The binder covers a surface of the target, a DUF3892 domain-containing protein from Bacilli, where loops, strands and a helix present aromatic and aliphatic side chains among charged ones. The binder is a nanobody, and numbering is sequential along each chain. All structures and outcomes come from computational prediction, with nothing measured in a laboratory.

Target: MIYATGISFKKDDVQNLESIVQIKLESDDNESWKISEEKINGWYKKEDIHRWLTANMEKGFKIKVKLMPYSELIPVKNNEVKYVRAAADNTDKNNLLKLKTYYEK

Starting binder: QLQLVESGGGLVQAGGSMRLSCAASGTDFGFLAGWHRQAPGKQRELVAKIIFFTTTYDDSVKGRFTISRDNTKNTVYLQMNSLKVEDTAVYYCAVVAATPEGKSYWGQGTQVTVSS

Folding the sequences together gives this model.
Amino acid sequence: MIYATGISFKKDDVQNLESIVQIKLESDDNESWKISEEKINGWYKKEDIHRWLTANMEKGFKIKVKLMPYSELIPVKNNEVKYVRAAADNTDKNNLLKLKTYYEK
Amino acid sequence: QLQLVESGGGLVQAGGSMRLSCAASGTDFGFLAGWHRQAPGKQRELVAKIIFFTTTYDDSVKGRFTISRDNTKNTVYLQMNSLKVEDTAVYYCAVVAATPEGKSYWGQGTQVTVSS
């Protein structure tokens, strides 16, 4: 499984789903999306994750938020802004926003 | 299911340029692809990888090599500039298939020989 484990923002920016800059992705030991020791493990721009999910979700690709209930990421667009959110999360705050926060340098 | 055909190798003079191509057929390649190389008597080593749209390079080739992908042609490229004799190796492309199972596939290898 590929998990989202962290999010980043620009310093002094408003912190919401649309203002996420990058998402930390980590592969667990059961993830087959690897070549030898090369696997998804690092920071990726939200727009690249959005584009990839838009093209590949119908093929069964999933990324889950590493926080209960482990909802999958879905690509979303508001006006011209392309981003992602945790699925099935109509609560006051999306679980993607509850991940450990980092700041761009 | 997925077949990889590497091309573009051969003999080149030091300081020269060469582009390797790796075309996938049978199914689309996924979000993870890379180029590895193996020089005589050495272990296979990662040269460059592309994950989604993020590229990463071994320090020995940074600034000289560029990995790229054309999804419309199902092809991964390695542009090699300012070639050195120490770049001489068999170059292998590797990809993960665009399926939930995400099986990895390796090309047959293409020889690159850099002469001084």

Each trial swaps binder residues in the parent sequence, the best design so far. The first changes Gly30 to Phe in CDR1, where the glycine has no steady target contact. Applied to the parent sequence, this swap is predicted to disfavor binding. The variant cannot be placed reliably, so contacts offer no explanation.

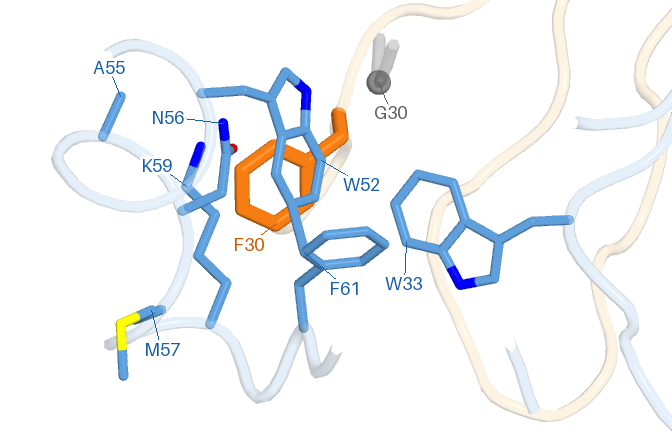
Gly30 to Phe is overlaid on the parent pose, with the old residue gray, the new one orange and target residues, including Trp52, Asn56 and Phe61, blue. Only one of the repeated predictions is pictured each time, with dashes for its possible hydrogen bonds; the discussion ignores those that don't recur across predictions.

Trial 2 combines Phe31 to Trp, Leu32 to Tyr and, in CDR2, Phe52 to Asn. Both phenylalanines contact target Trp52 and Phe61, among others, while the leucine meets target Lys34 and Ile35. Given these swaps, the variant is expected to fall far short of the parent sequence. No dependable pose emerges. Losing the ring at position 52 may be costly, but its effect is not isolated.

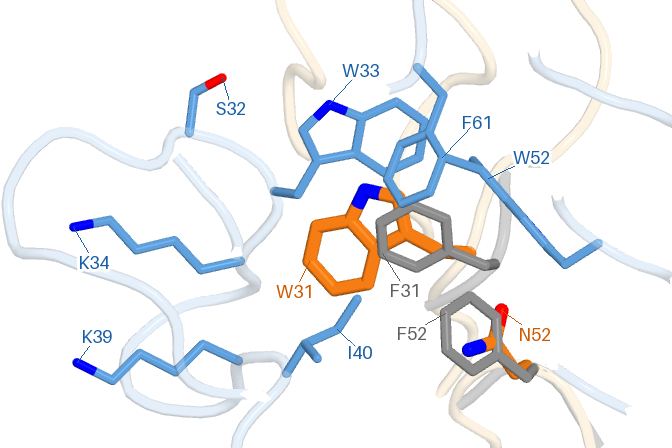
Phe52 to Asn and Phe31 to Trp are overlaid on the parent pose, with target Trp33, Trp52 and Phe61.

Trial 3 changes Phe29, which lacks a steady contact, to Ile, and Phe53, which lies against target Asp48 and Arg51, to Glu. Predicted affinity is higher, and both swaps are kept. Ile29 grazes target Trp52, and Glu53 rests on target Asp48. An acid may suit the nearby target Arg51, although this model shows no salt bridge between them.

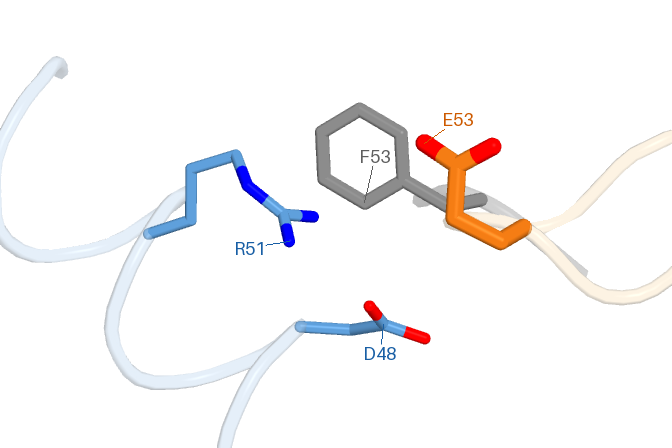
Phe53 to Glu is shown with target Asp48 and Arg51.

Trial 4 applies Gly30 to Phe again, with the glycine now brushing target Trp52. The swap disfavors modelled binding. The ring reaches target Trp52, Asn56 and Phe61, but binder Asp28 loses its salt bridge to target Lys59, and binder Phe31 leaves target Ile2. The bulk probably displaces CDR1.

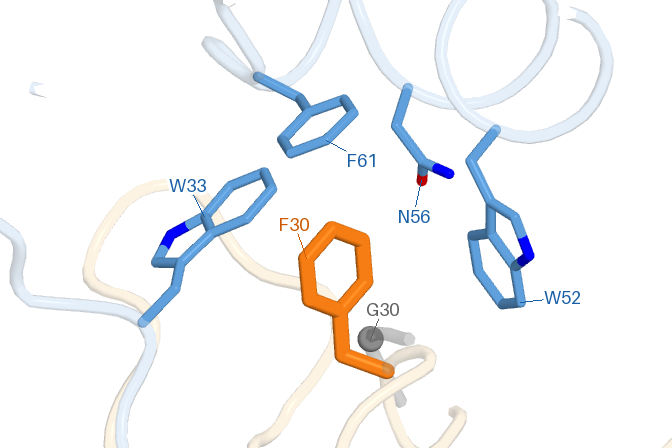
Gly30 to Phe is shown with target Trp52, Asn56 and Phe61.

Trial 5 combines Ile29 to Leu, Phe31 to Met and, in CDR3, Pro100 to Ala. Ile29 skims target Trp52, Phe31 contacts target Ile2, Trp33, Ile40, Trp52 and Phe61, and Pro100 meets target Lys59 and Gly60. The variant is expected to surpass the parent sequence, and replaces it. Leu29 keeps the light touch, Met31 loses only target Ile2, and Ala100 forms a backbone-to-backbone hydrogen bond with target Lys59. That bond may contribute, perhaps because alanine has the amide hydrogen that proline lacks.

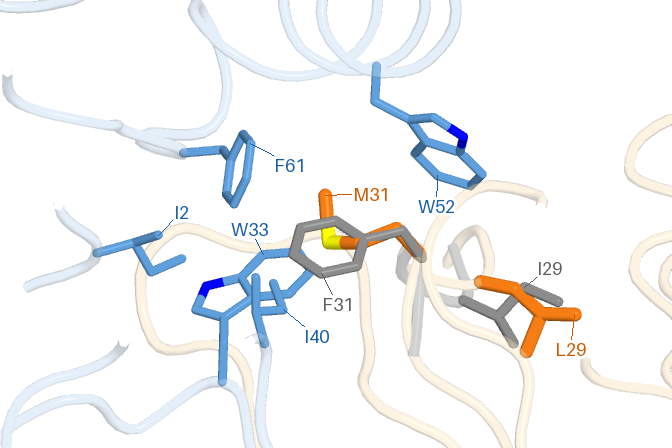
Phe31 to Met and Ile29 to Leu are shown with target Trp33, Trp52 and Phe61.

Trial 6 changes only Met31 to Pro, at a site contacting target Trp33, Ile40, Trp52 and Phe61. Predicted affinity is higher, and the swap is kept. Proline retains the three aromatic partners, though its contact with target Ile40 goes, as does that of binder Phe52 with target Asp48. Its compact ring may fit the aromatic cluster while stiffening CDR1.

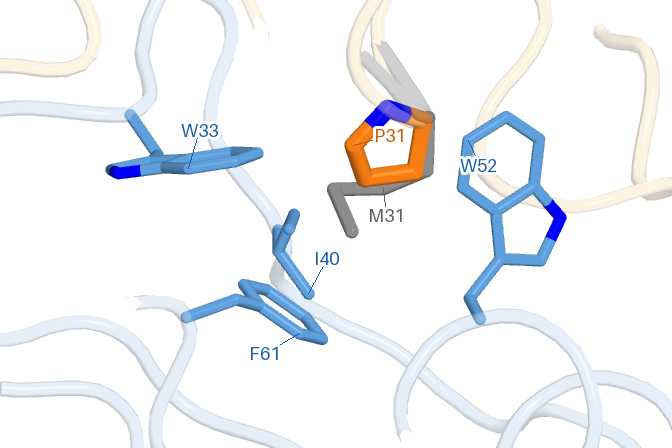
Met31 to Pro is shown with target Trp33, Ile40, Trp52 and Phe61.

Trial 7 combines Pro31 to Trp in that cluster, Ala33 to Lys at the edge of target Ile35, and Val96 to Tyr against target Trp33, Lys34 and Ile35. Together, the swaps strongly disfavor predicted binding. The pose is uncertain, but three larger side chains plausibly crowd the interface.

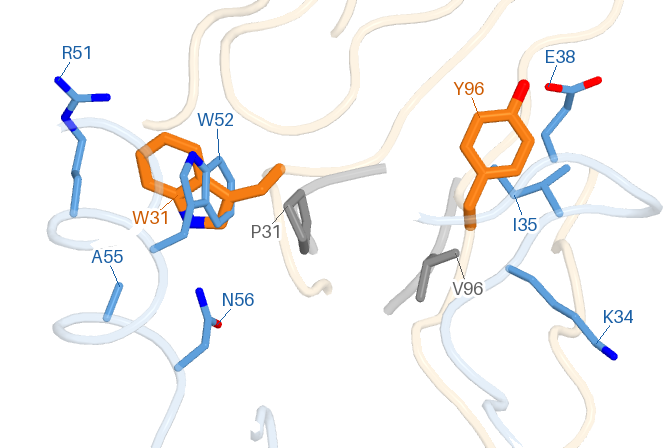
Pro31 to Trp and Val96 to Tyr are overlaid on the parent pose, with target Lys34, Ile35 and Trp52.

Trial 8 pairs Ala33 to Ile with Glu53 to Trp. Ala33 grazes target Ile35, while Glu53 now has a salt bridge to target Arg51 and a hydrogen bond to target Trp52. The variant is expected to bind far less well than the parent sequence. Ile33 remains marginal, and Trp53 lies against target Asp48, Arg51 and Trp52 without either polar bond, a likely source of the decline.

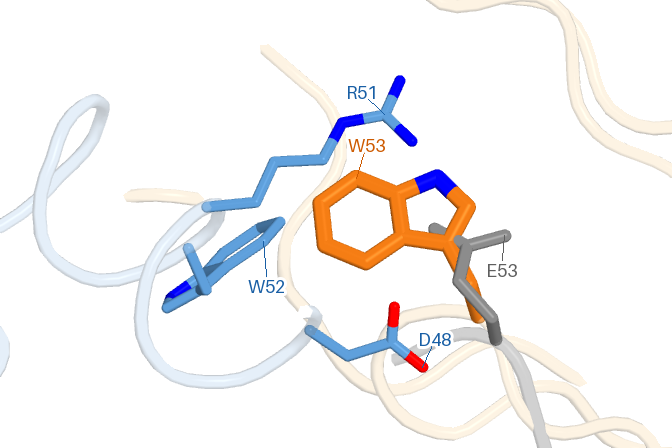
Glu53 to Trp is shown with target Asp48, Arg51 and Trp52.

Trial 9 changes Glu53, the partner of target Arg51, to Arg, and Ser104, which contacts target Ile35, to Thr. Computed affinity is much lower. Thr104 adds a hydrogen bond to the backbone of target Lys34, but Arg53 retains only target Asp48. Like charges replacing a salt bridge probably outweigh the added bond.

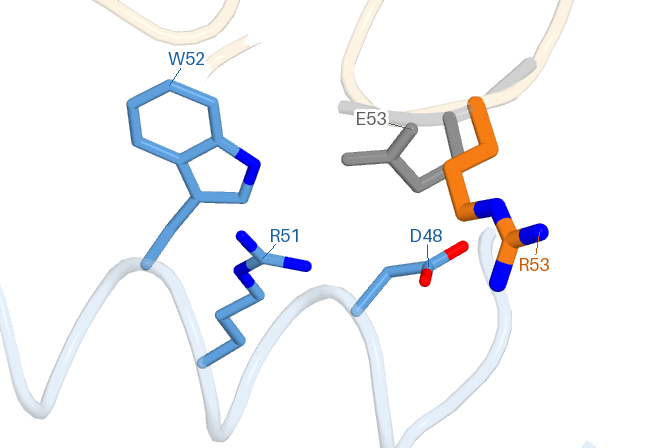
Glu53 to Arg is shown with target Asp48, Arg51 and Trp52.

Trial 10 combines Pro31 to Glu, Lys49 to Tyr and Gly102 to Thr. Pro31 occupies the aromatic cluster, Lys49 forms a salt bridge with target Glu38, and Gly102 brushes target Ser32 and Trp33. The set strongly disfavors modelled binding. No reliable pose results, though burying an acid and removing a salt bridge could both be costly.

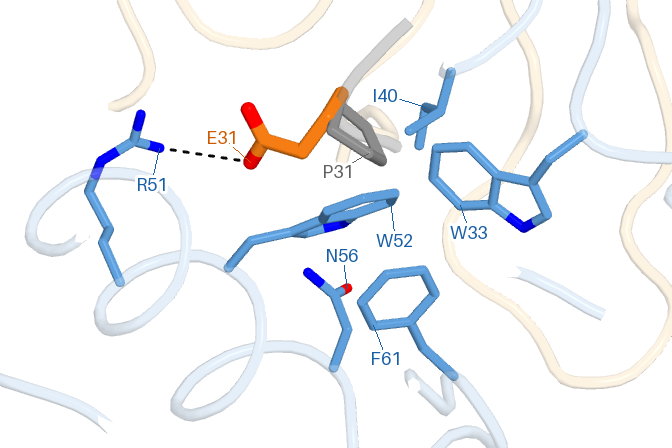
Pro31 to Glu is shown with target Trp33, Trp52 and Phe61.

Trial 11 changes Val95, which skims target Ile35, to Ala, and Glu101, whose backbone hydrogen-bonds to target Ser32, to Arg. The variant is expected to roughly equal the parent sequence, which stays. Both contacts persist, suggesting that neither depends much on the side chain.

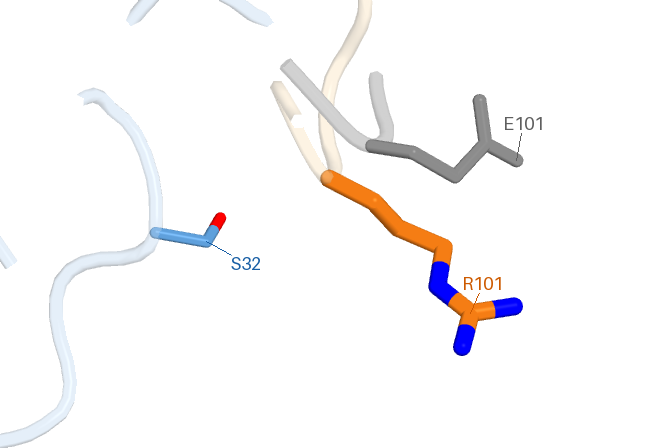
Glu101 to Arg is shown with target Ser32.

Trial 12 changes Leu32, against target Lys34 and Ile35, to Met, and Glu53, bonded to target Arg51 and Trp52, to Gly. Predicted affinity is lower. Met32 spreads over target Trp33, Lys34, Glu38, Lys39 and Ile40 but leaves Ile35, while Gly53 makes neither polar bond. The wider packing apparently fails to offset these losses.

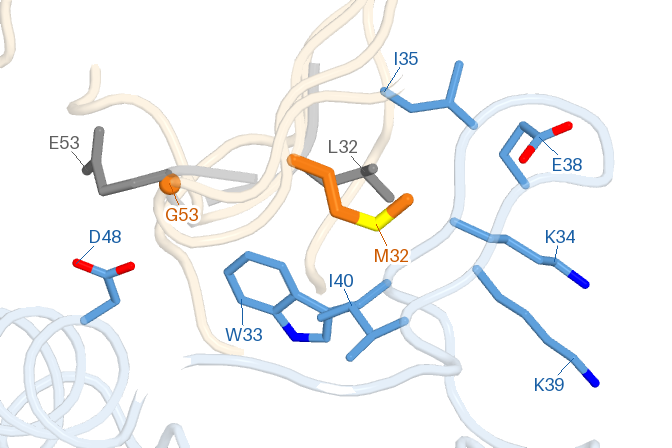
Leu32 to Met and Glu53 to Gly are shown with target Lys34, Ile35, Ile40 and Asp48.

Trial 13 combines Pro31 to Thr in the aromatic cluster, Ile51 to Val against target Ile40 and Tyr44, and Ala98 to Val at the fringe of target Trp33, Asn56 and Lys59. The variant is expected to fall far below the parent sequence. Thr31 and Val51 keep the same partners and Val98 packs more closely, but binder Glu53 and Asn71 lose interactions with target Trp52. A subtle shift in fit may be responsible, although contacts explain the size of the drop poorly.

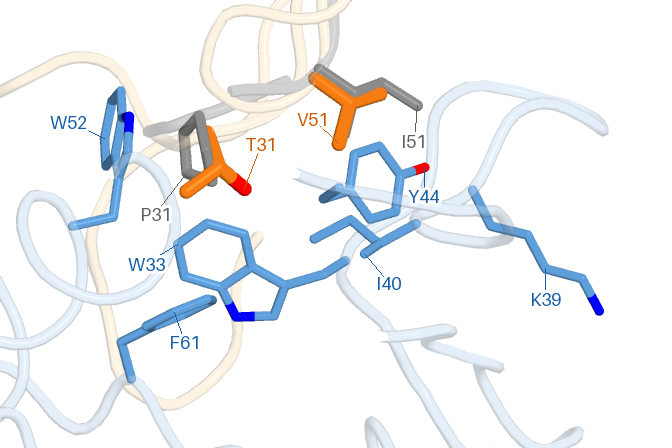
Pro31 to Thr and Ile51 to Val are shown with target Trp33, Ile40, Tyr44 and Trp52.

Trial 14 changes Thr99, lightly touching target Trp33 and Lys59, to Ile, and Glu101, bonded through its backbone to target Ser32, to Gly. Computed affinity is higher, and both swaps are kept. Their own contacts are unchanged, but binder Leu32 gains target Lys39 and Ile40, and binder Ala98 settles against target Lys59. Glycine's flexibility or isoleucine's hydrophobicity may help seat CDR3.

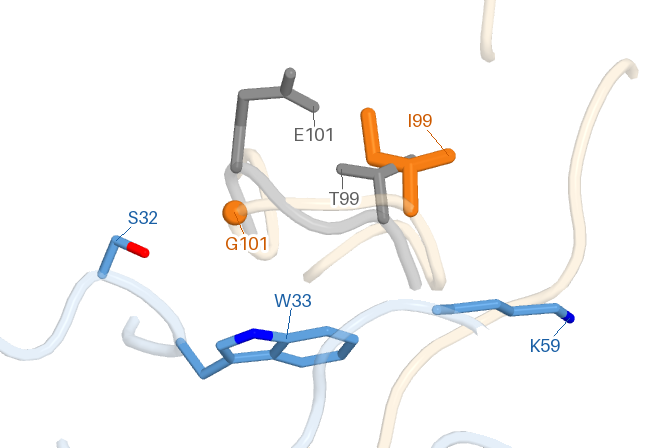
Glu101 to Gly and Thr99 to Ile are shown with target Ser32, Trp33 and Lys59.

Trial 15 combines Glu53 to Gly beside target Arg51 and Trp52, Gly102 to Pro at the edge of target Ser32 and Trp33, and Ser104 to Asp against target Ile35. The set is predicted to be about binding-neutral and is not kept. Pro102 presses closer to both its partners, and Asp104 hydrogen-bonds to the backbone of target Ser36. These gains may balance the salt bridges lost at binder positions 53 and 28.

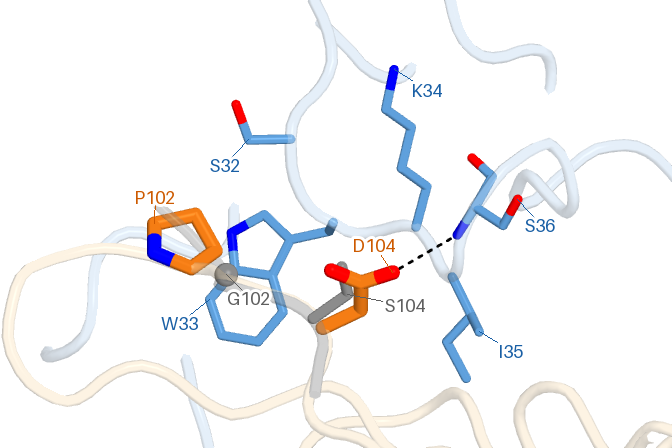
Ser104 to Asp and Gly102 to Pro are shown with target Ser32, Trp33, Ile35 and Ser36.

Trial 16 changes Leu29, which grazes target Trp52, to Trp, and Ile99, which brushes target Trp33 and Lys59, to Glu. The variant is expected to fall short of the parent sequence. Trp29 only skims target Trp52 and Asn56, and Glu99 has no steady contact, so the added bulk and charge seem to find little use.

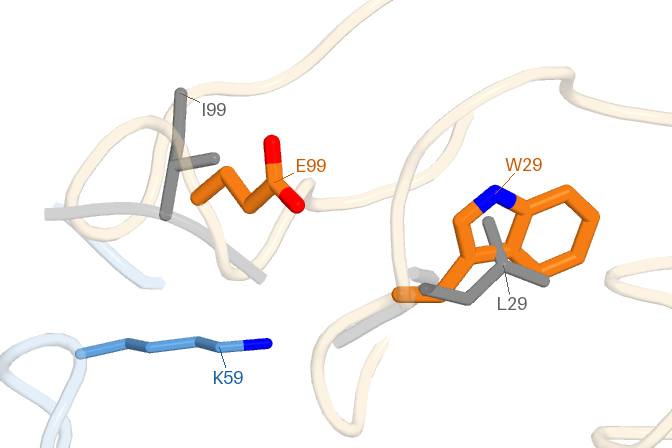
Leu29 to Trp and Ile99 to Glu are shown with target Lys59.

The best design overall is that of trial 14, with predicted binding far better than the start and a confidently modelled interface. It carries Phe29 to Leu, Phe31 to Pro, Phe53 to Glu, Thr99 to Ile, Pro100 to Ala and Glu101 to Gly.

Final binder: QLQLVESGGGLVQAGGSMRLSCAASGTDLGPLAGWHRQAPGKQRELVAKIIFETTTYDDSVKGRFTISRDNTKNTVYLQMNSLKVEDTAVYYCAVVAAIAGGKSYWGQGTQVTVSS

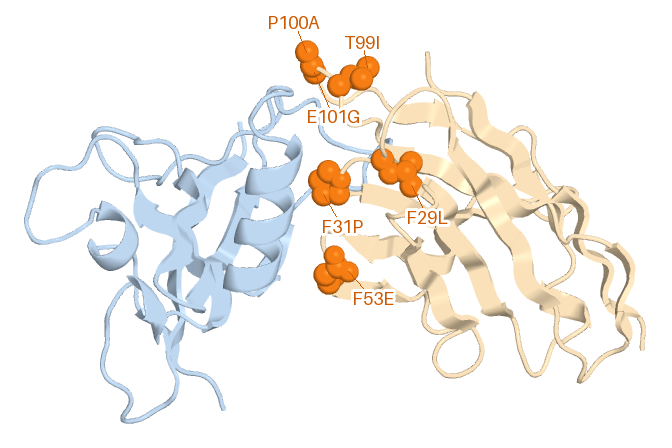
The final complex shows the target in pale blue and the binder in pale orange, with side chains that differ from the start as orange spheres.

The predictions favor a hydrophobic center, with compact binder Pro31 against target Trp33, Trp52 and Phe61, and binder Ile51 and Phe52 covering target Ile40 and Tyr44. Nonpolar binder Leu32, Val96 and Trp106 surround target Ile35. Around this center they favor complementary charges, with binder Asp28, Lys49 and Glu53 facing target Lys59, Glu38 and Arg51, respectively. Small residues suit binder positions 100 and 101, which bond through the backbone. The predictions argue against Phe at binder position 30 and, on the evidence of combined swaps only, against Trp, Glu or Thr at 31 and Trp or Arg at 53.